A nanobody against a helical surface of nitrogen regulatory protein P-II

A binder that settles on an exposed helical surface must cover nonpolar side chains while accommodating the charged and polar groups between them. The site on nitrogen regulatory protein P-II from Chitinophagaceae posed this problem, with leucine, valine and tyrosine lying among glutamate, lysine and glutamine. The binder was a nanobody of 117 residues. All structures and effects on binding described here came from computational prediction, not laboratory measurement.

The target sequence was MKLLMVTCLKESCNAVAQLFGKASIQVFSMTDVIGKKDGHQASLVDNWFSSGEEEYDSAIIFSFTNEGNAEKAMSLIDEYNDSVSNNFPIRAFVLPVERSNF

The starting nanobody was QVQLAESGGGLVQPGGSLRLSCSASGGDFSKFIMGWYRQAPGKQRELVASILLIRVEITNYADSVKGRFTISRDNVEKRVYLEMNNLKPEDTAVYYCNARRKDDNYWGQGTQVTVSS

Computed backbone of the complex, before any changes:
Amino acid sequence: MKLLMVTCLKESCNAVAQLFGKASIQVFSMTDVIGKKDGHQASLVDNWFSSGEEEYDSAIIFSFTNEGNAEKAMSLIDEYNDSVSNNFPIRAFVLPVERSNF
Amino acid sequence: QVQLAESGGGLVQPGGSLRLSCSASGGDFSKFIMGWYRQAPGKQRELVASILLIRVEITNYADSVKGRFTISRDNVEKRVYLEMNNLKPEDTAVYYCNARRKDDNYWGQGTQVTVSS
Repeated sequence: MKLLMVTCLKESCNAVAQLFGKASIQVFSMTDVIGKKDGHQASLVDNWFSSGEEEYDSAIIFSFTNEGNAEKAMSLIDEYNDSVSNNFPIRAFVLPVERSNF
Repeated sequence: QVQLAESGGGLVQPGGSLRLSCSASGGDFSKFIMGWYRQAPGKQRELVASILLIRVEITNYADSVKGRFTISRDNVEKRVYLEMNNLKPEDTAVYYCNARRKDDNYWGQGTQVTVSS
């Protein structure tokens, strides 16, 4: 069993859901998160009390699935990212489940 | 270079339907994100629908058109379609075909859609 965990901008959630479906991942969970990016060098002077990070609406989408489905999803996400040129590509991680109670 | 030509616009009554077509020439059509945008007078151009075909089809729609509009593409004939059903006066705009890939961004000349009694 693998954990497939995906991070993306909130506007990309619809695309991730479609990619999961095409990879036979029909059950998954999603949560909204605030993404932060450190590298706001020009703005640090203007935002003295700020951490210097940009905040953006992001999501984490995840599923416990088999290795075959996870690898297919990874491949489709890579192709999607190559076709959609932006600064915030969909990122995916496949993690082994070391132990579970189910 | 990609050249795009729209057709199928016109005058229609509220609740009516239209089908827009966009023909593409040049470039590798299969690698582009194809889309329809619209611009009403005094407003900014907005995305209506987009379609990307890698090994699978990925579509996106503006919330205002979900369930009423359907985008599709034919990679053999190099055409993109927008089926517009249950048209409303708010859908009145010039509709533009768009082809996008990495740094490449191409537009058609536009076709007028007018929804009025």

Residues are numbered sequentially along each chain, without an antibody numbering scheme. The starting nanobody bound mainly through CDR2, which lay against the target's helical residues around L19 and Y80, while its I33 in CDR1 reached the target's V84. Each step made one or more replacements in the reference, the best design up to that point, and was judged against it.

Step 1 was V56N in CDR2, where valine had packed against the target's K22 and L76. The replacement was predicted to lower affinity, and the variant had no reliable bound position. An amide probably made a poor partner for leucine and the hydrocarbon stem of lysine, since it would give up water without an obvious hydrogen bond in return.

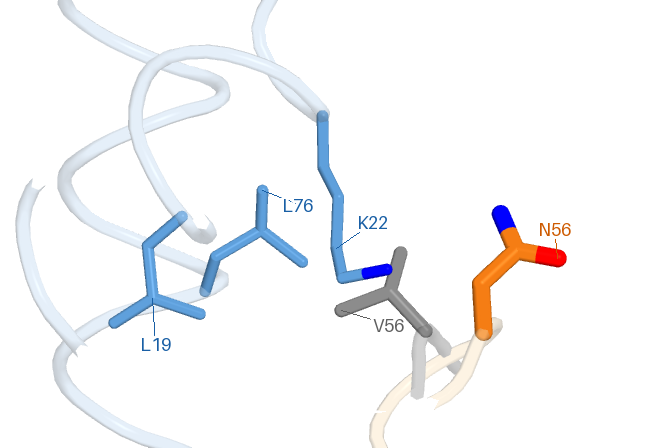
V56N beside the target's L19, K22 and L76, with the old side chain gray, the new one orange and target residues blue. These views use one predicted model apiece and draw its polar contacts as dashes; the text counts only contacts that most of the models share.

Step 2 was T59L, at a CDR2 residue whose backbone hydrogen-bonded to the target's N14 and Q18. In this binder, T59L left predicted binding about the same, and threonine was kept. Leucine preserved the bonds to both partners, as might be expected of contacts made by the main chain.

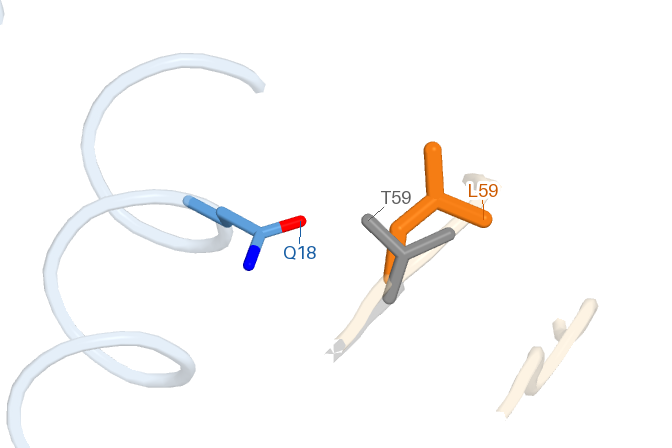
T59L beside the target's Q18.

Step 3 was I54L+I58T in CDR2. I54 had rested on the target's E79 and Y80, and I58 on its A15, Q18, L19 and Y80. The variant was predicted to engage the target less strongly than the reference did, and its placement was uncertain. Threonine brought a hydroxyl to a largely nonpolar patch and leucine shifted the branching at 54, so either could have disturbed the fit.

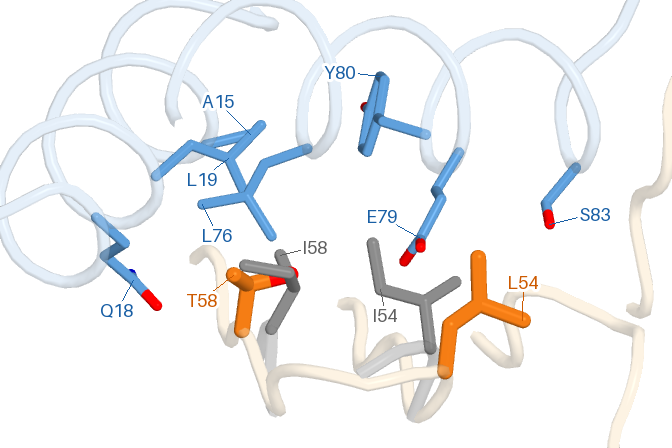
I54L+I58T with target residues including A15, L19, E79 and Y80.

Step 4 was I33F+L52R+I54W+R55S. The binder's I33 had touched the target's V84, L52 its Y80 and S83, and I54 its E79 and Y80. R55 had formed a salt bridge with the target's E79, hydrogen-bonded to S75 and packed on L76. Together these replacements reduced computed affinity, and no dependable complex emerged. Added bulk and a charge near Y80 may have crowded the interface, but the result said little about any one replacement.

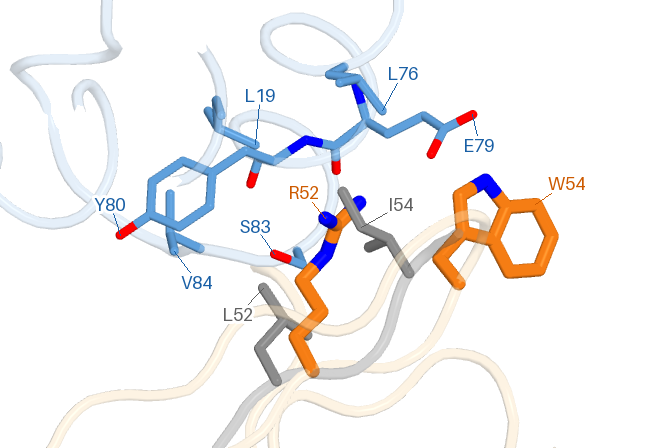
L52R and I54W near the target's E79, Y80, S83 and V84.

Step 5 was R55F alone, removing the arginine that met the target's S75, L76 and E79. It weakened predicted binding and left the nanobody's position unresolved. A phenyl ring cannot donate a conventional hydrogen bond, so the E79 carboxylate probably lost a polar partner.

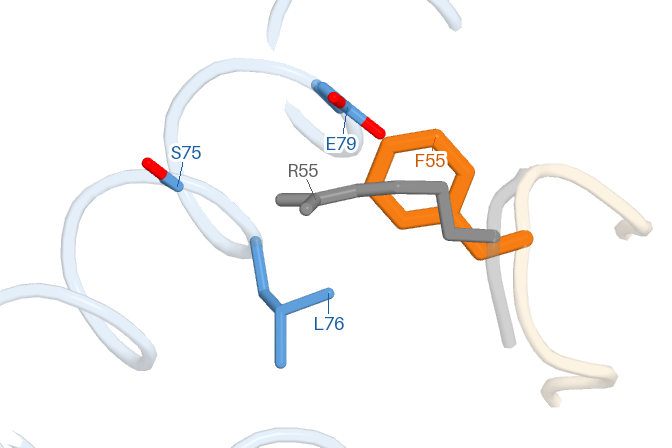
R55F beside the target's S75, L76 and E79.

Step 6 was I33F+I54L+R55E+V56R, altering the residues that had covered the target's V84, Y80, E79 and L76. The modelled variant held the target less strongly than the reference did and could not be placed with confidence. Glutamate at 55 would face the target's E79, and arginine at 56 its K22, making repulsion between like charges a plausible contributor.

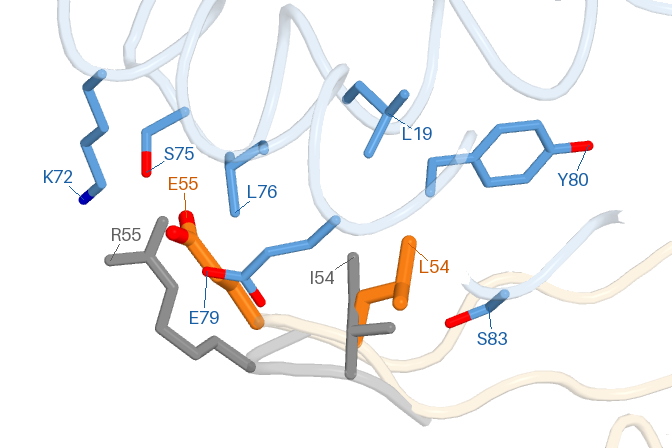
I54L and R55E laid onto the reference pose, near the target's K72, L76, E79 and Y80.

Step 7 was L52M+I54A+T59I+K102S. L52 and I54 had both met the target's Y80, the T59 backbone had bonded to its N14 and Q18, and K102 in CDR3 had only grazed its D82 and S85. The combination was an affinity-reducing change in the prediction, with no well-defined binding mode. Alanine may have left Y80 poorly covered, although the other replacements could also have contributed.

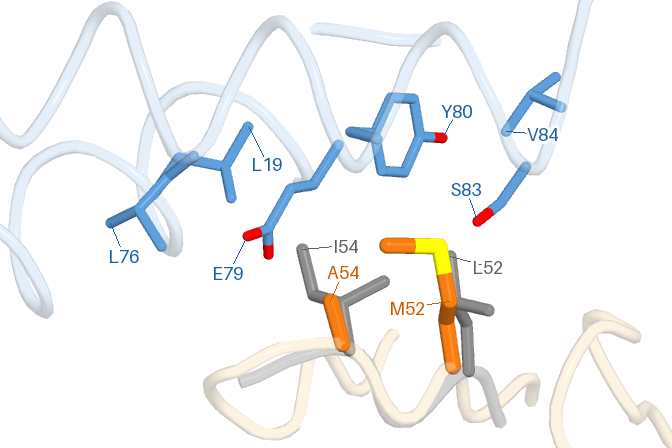
L52M and I54A near the target's E79, Y80, S83 and V84.

Step 8 was L52V+R55S+I58V+K102H. L52 and I58 had flanked the target's Y80, R55 had paired with its E79, and K102 had brushed its D82 and S85. These replacements boosted predicted binding, and the variant became the reference. V52 still packed on Y80, though no longer on S83, and V58 kept the target's A15, Q18, L19 and Y80 as partners. S55 hydrogen-bonded to E79 through both backbone and side chain, while H102 remained peripheral. Shorter side chains may have let the loop seat more comfortably. No replacement could be credited alone, but the salt bridge was evidently dispensable in this setting.

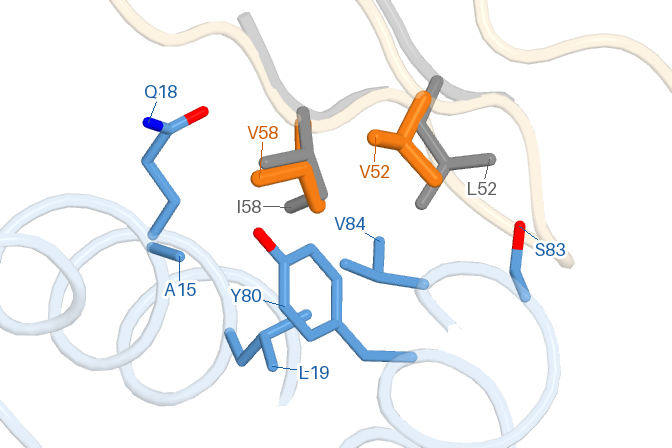
L52V and I58V with target residues including A15, Q18, L19 and Y80.

Step 9 was S55R+H102T, replacing the serine bonded to the target's E79 and the histidine at the edge of its D82 and S85. The variant was expected to bind far less strongly than the reference, and its pose was doubtful. Arginine may have fitted the revised loop poorly despite its complementary charge, but the loss of histidine could also have mattered.

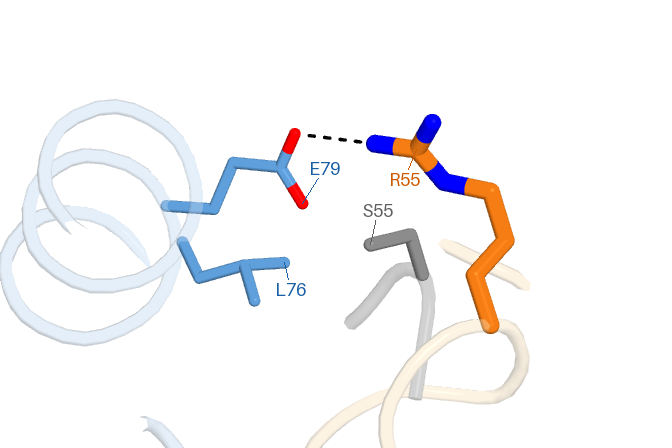
S55R beside the target's L76 and E79.

Step 10 was V52W+V56Q+E57Q+T59L, all in CDR2. V52 had packed on the target's Y80 and V56 on its K22 and L76, while E57 had skimmed Q18 and K22 and the T59 backbone had bonded to N14 and Q18. Predicted affinity fell sharply, and no credible docking arrangement remained. Tryptophan may have been too large, and glutamine at 56 repeated the polar substitution of step 1.

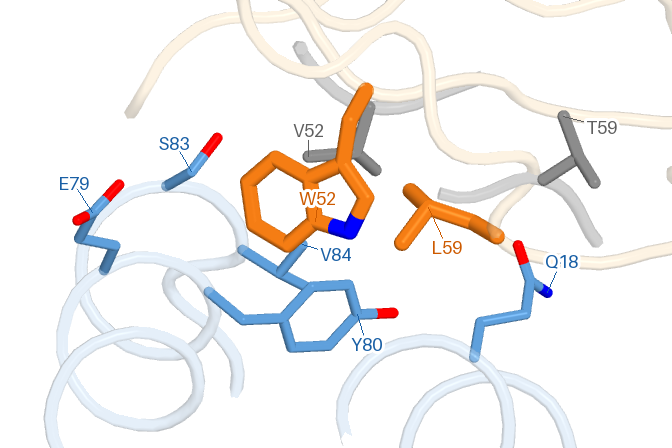
V52W and T59L laid onto the reference pose, near the target's Q18, Y80, S83 and V84.

Step 11 was I54M+S55F+V56A+T59D, changing the stretch that had contacted the target's Y80, E79, L76 and K22, along with the residue bonded to its N14 and Q18. This set greatly reduced modelled binding and gave no trustworthy complex. Phenylalanine removed the hydroxyl offered to E79 and alanine shrank the surface offered to L76, so polar and nonpolar contacts probably suffered together.

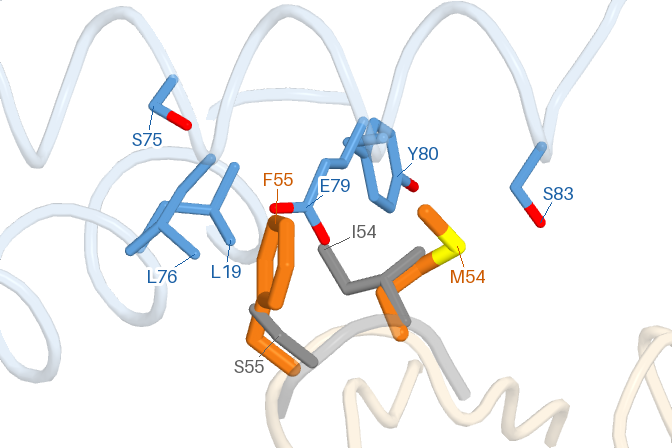
I54M and S55F laid onto the reference pose, near the target's L76, E79 and Y80.

Step 12 was F32Y+L53N+S55R+E57D. F32 in CDR1 and L53 in CDR2 had made no steady contact, S55 had bonded to the target's E79, and E57 had lightly touched its Q18 and K22. The variant was predicted to engage the target less strongly than the reference did. R55 regained the salt bridge to E79 and the hydrogen bond to S75, but the backbone bond to E79 disappeared, as did the packing of the binder's V56 on the target's L76. Y32 stayed clear, N53 grazed the target's S83, and D57 remained marginal. The loop may have shifted to accommodate arginine, though that replacement was not isolated.

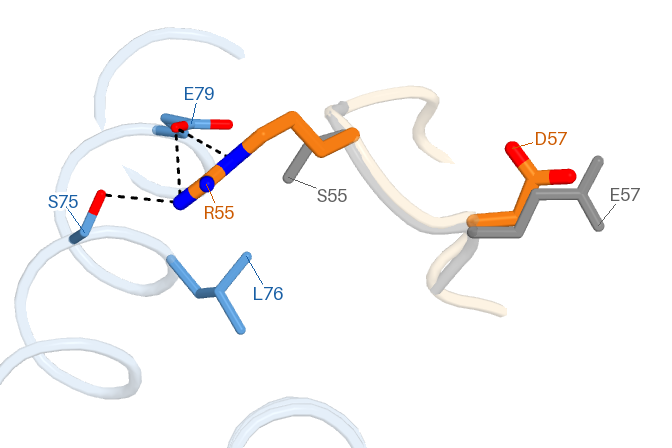
S55R and E57D, with the target's S75, L76 and E79.

Step 13 was S55D alone, at the serine hydrogen-bonded to the target's E79. It was a strongly affinity-reducing change in the prediction, and the binding mode became uncertain. Aspartate is only modestly larger than serine, so the likely cause was chemical: a hydrogen-bond donor had given way to a negative charge facing another carboxylate.

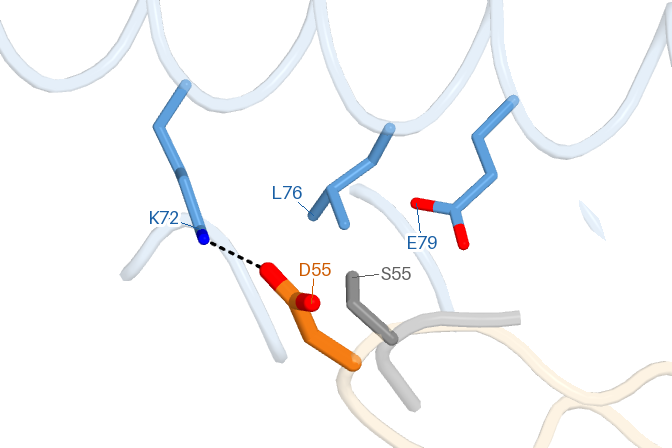
S55D beside the target's K72, L76 and E79.

Step 14 was I54L+V58G. I54 had lain on the target's E79 and Y80, and V58 had covered its A15, Q18, L19 and Y80. The pair cut predicted binding severely, leaving no convincing orientation. Glycine would have emptied that patch and loosened the loop, although leucine at 54 may have shared the responsibility.

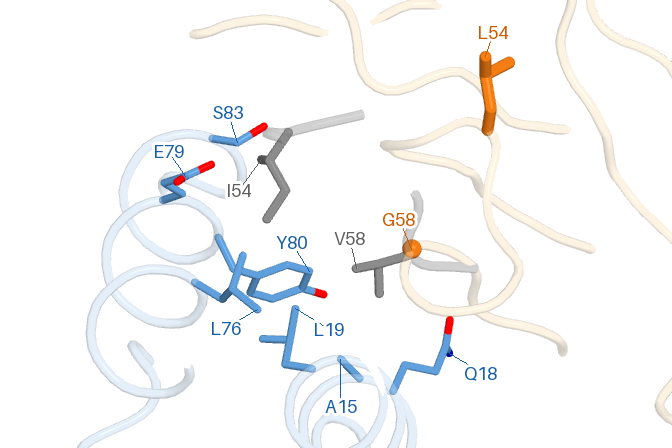
I54L+V58G laid onto the reference pose, near the target's A15, L19, E79 and Y80.

Step 15 was I33D+V52F+I54L+T59Q. I33 had met the target's V84, V52 and I54 its Y80, and the T59 backbone its N14 and Q18. The computed interaction was far weaker than that of the reference, and the nanobody could not be reliably positioned. A carboxylate against V84 and an extra ring beside Y80 were both plausible liabilities.

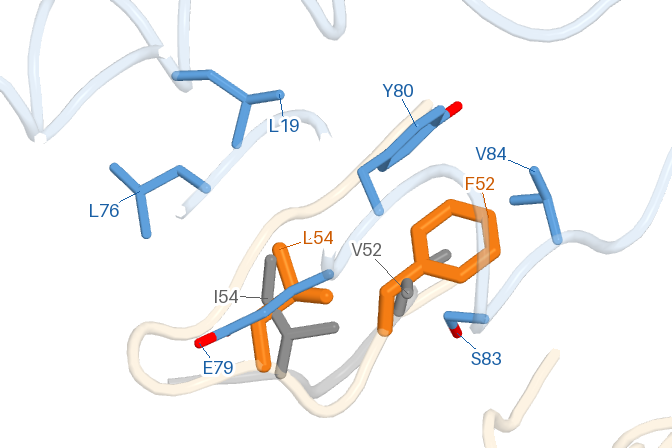
V52F and I54L near the target's E79, Y80, S83 and V84.

Step 16 was V52P+I54Y+E57P+V58Q. V52, I54 and V58 had all packed on the target's Y80, while E57 had lain at the fringe of its Q18 and K22. The combination lowered predicted affinity steeply and yielded no secure pose. The prolines may have distorted CDR2, while tyrosine and glutamine changed the size and polarity of its packing face.

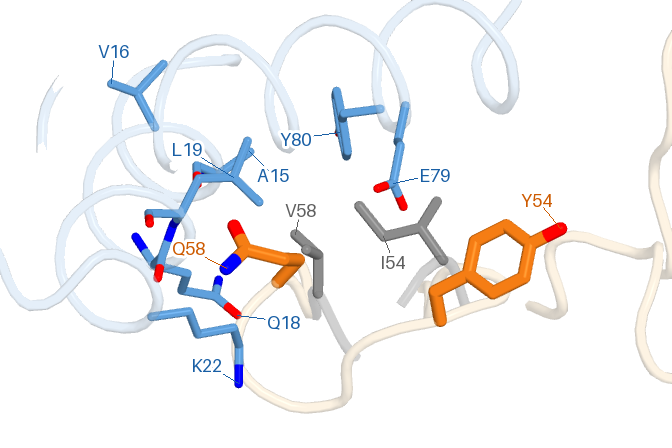
I54Y and V58Q laid onto the reference pose, near the target's A15, L19, E79 and Y80.

Step 17 was T59F+R101Y. The T59 backbone had bonded to the target's N14 and Q18, and R101 in CDR3 had made no lasting contact. The pair greatly boosted predicted binding and was carried forward as the reference. F59 kept the backbone bond to Q18 but not that to N14, and Y101 only brushed the target's S83. These contacts did not explain so large a gain. The aromatic residues may have steadied the loops, but their contributions were not separated.

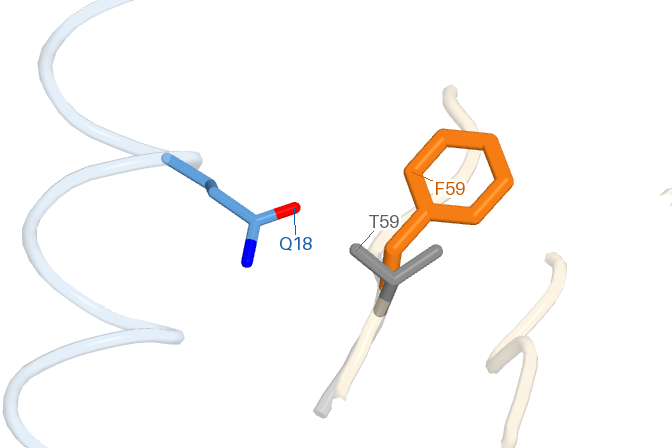
T59F beside the target's Q18.

Step 18 was L53N, at a CDR2 leucine that in this reference just touched the target's S83. The variant was predicted to engage the target more strongly than the reference did, and took its place. N53 made no steady contact, so the benefit was probably indirect, perhaps through better solvation or a more suitable loop conformation. The same replacement had been in the weaker variant of step 12, showing how a combination can conceal a potentially useful change.

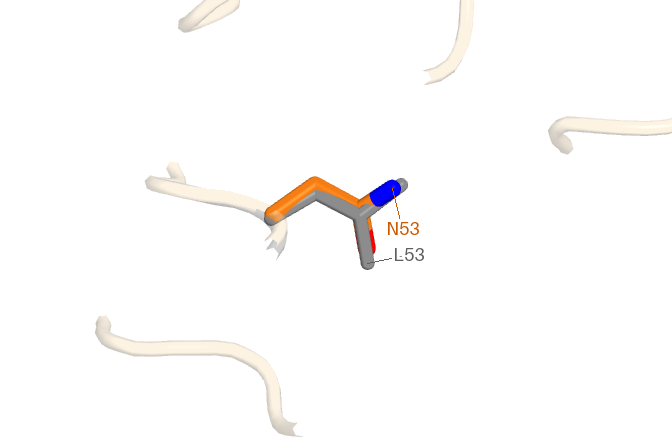
L53N, with no target residue close enough to be drawn.

Step 19 was F59L+H102D. The F59 backbone had bonded to the target's Q18, and H102 by now hydrogen-bonded to the backbone of its D82 and packed on S85. Predicted affinity dropped greatly, and the reference stood. L59 retained the Q18 bond, whereas D102 lost the bond to D82 and barely reached S85. Aspartate probably could not replace histidine as a donor and may have been repelled by D82, though losing the ring at 59 could also have been costly.

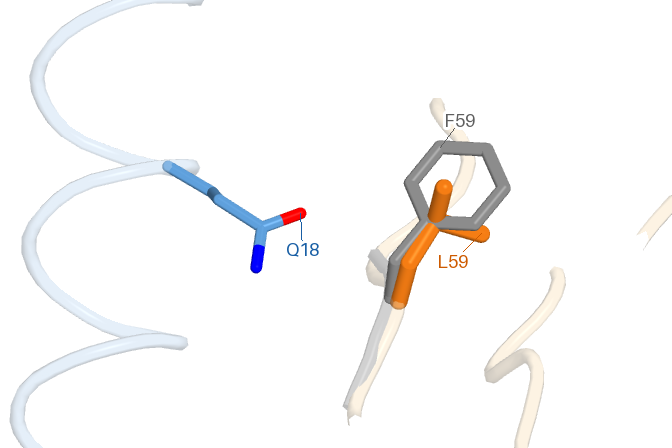
F59L beside the target's Q18.

The best design overall was that of step 18, carrying L52V+L53N+R55S+I58V+T59F+R101Y+K102H. It had a confidently modelled interface and was predicted to bind far better than the starting nanobody.

Its sequence was QVQLAESGGGLVQPGGSLRLSCSASGGDFSKFIMGWYRQAPGKQRELVASIVNISVEVFNYADSVKGRFTISRDNVEKRVYLEMNNLKPEDTAVYYCNARYHDDNYWGQGTQVTVSS

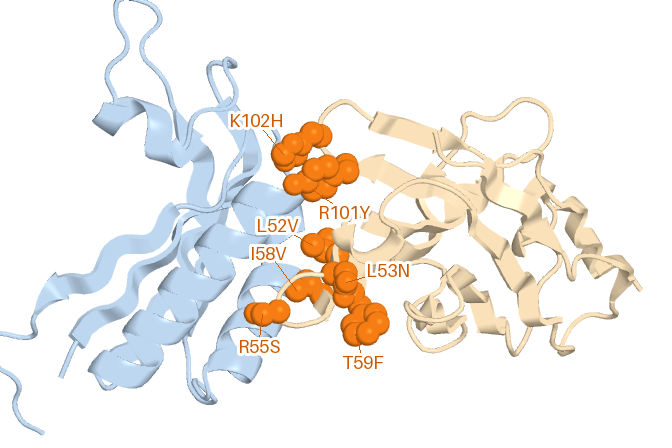
The whole final complex, with the target pale blue, the binder pale orange and side chains that differ from the start shown as orange spheres.

The predictions favored compact, branched nonpolar side chains at the center of the interface. The binder's V52, I54 and V58 surrounded the target's Y80, with V58 also covering A15, Q18 and L19. Its V56 lay on the target's K22 and L76, and its I33 and V52 on V84. Variants with bulky, polar or very small residues at these positions fared worse, as did all that replaced I54, although only V56N was tested alone.

Around this center, the predictions favored neutral hydrogen-bonding groups on the binder: serine at 55 for the target's E79, the backbone at 59 for Q18, and histidine at 102 for the backbone of D82. They also favored F59 and Y101 as a pair, and asparagine at 53, for reasons the contacts did not reveal. They disfavored phenylalanine or an acid at 55 and, less certainly, an acid at 102. Restoring the salt bridge to E79 brought no predicted advantage in the combination where it formed, which suggested that close fit mattered more here than an added pair of opposite charges.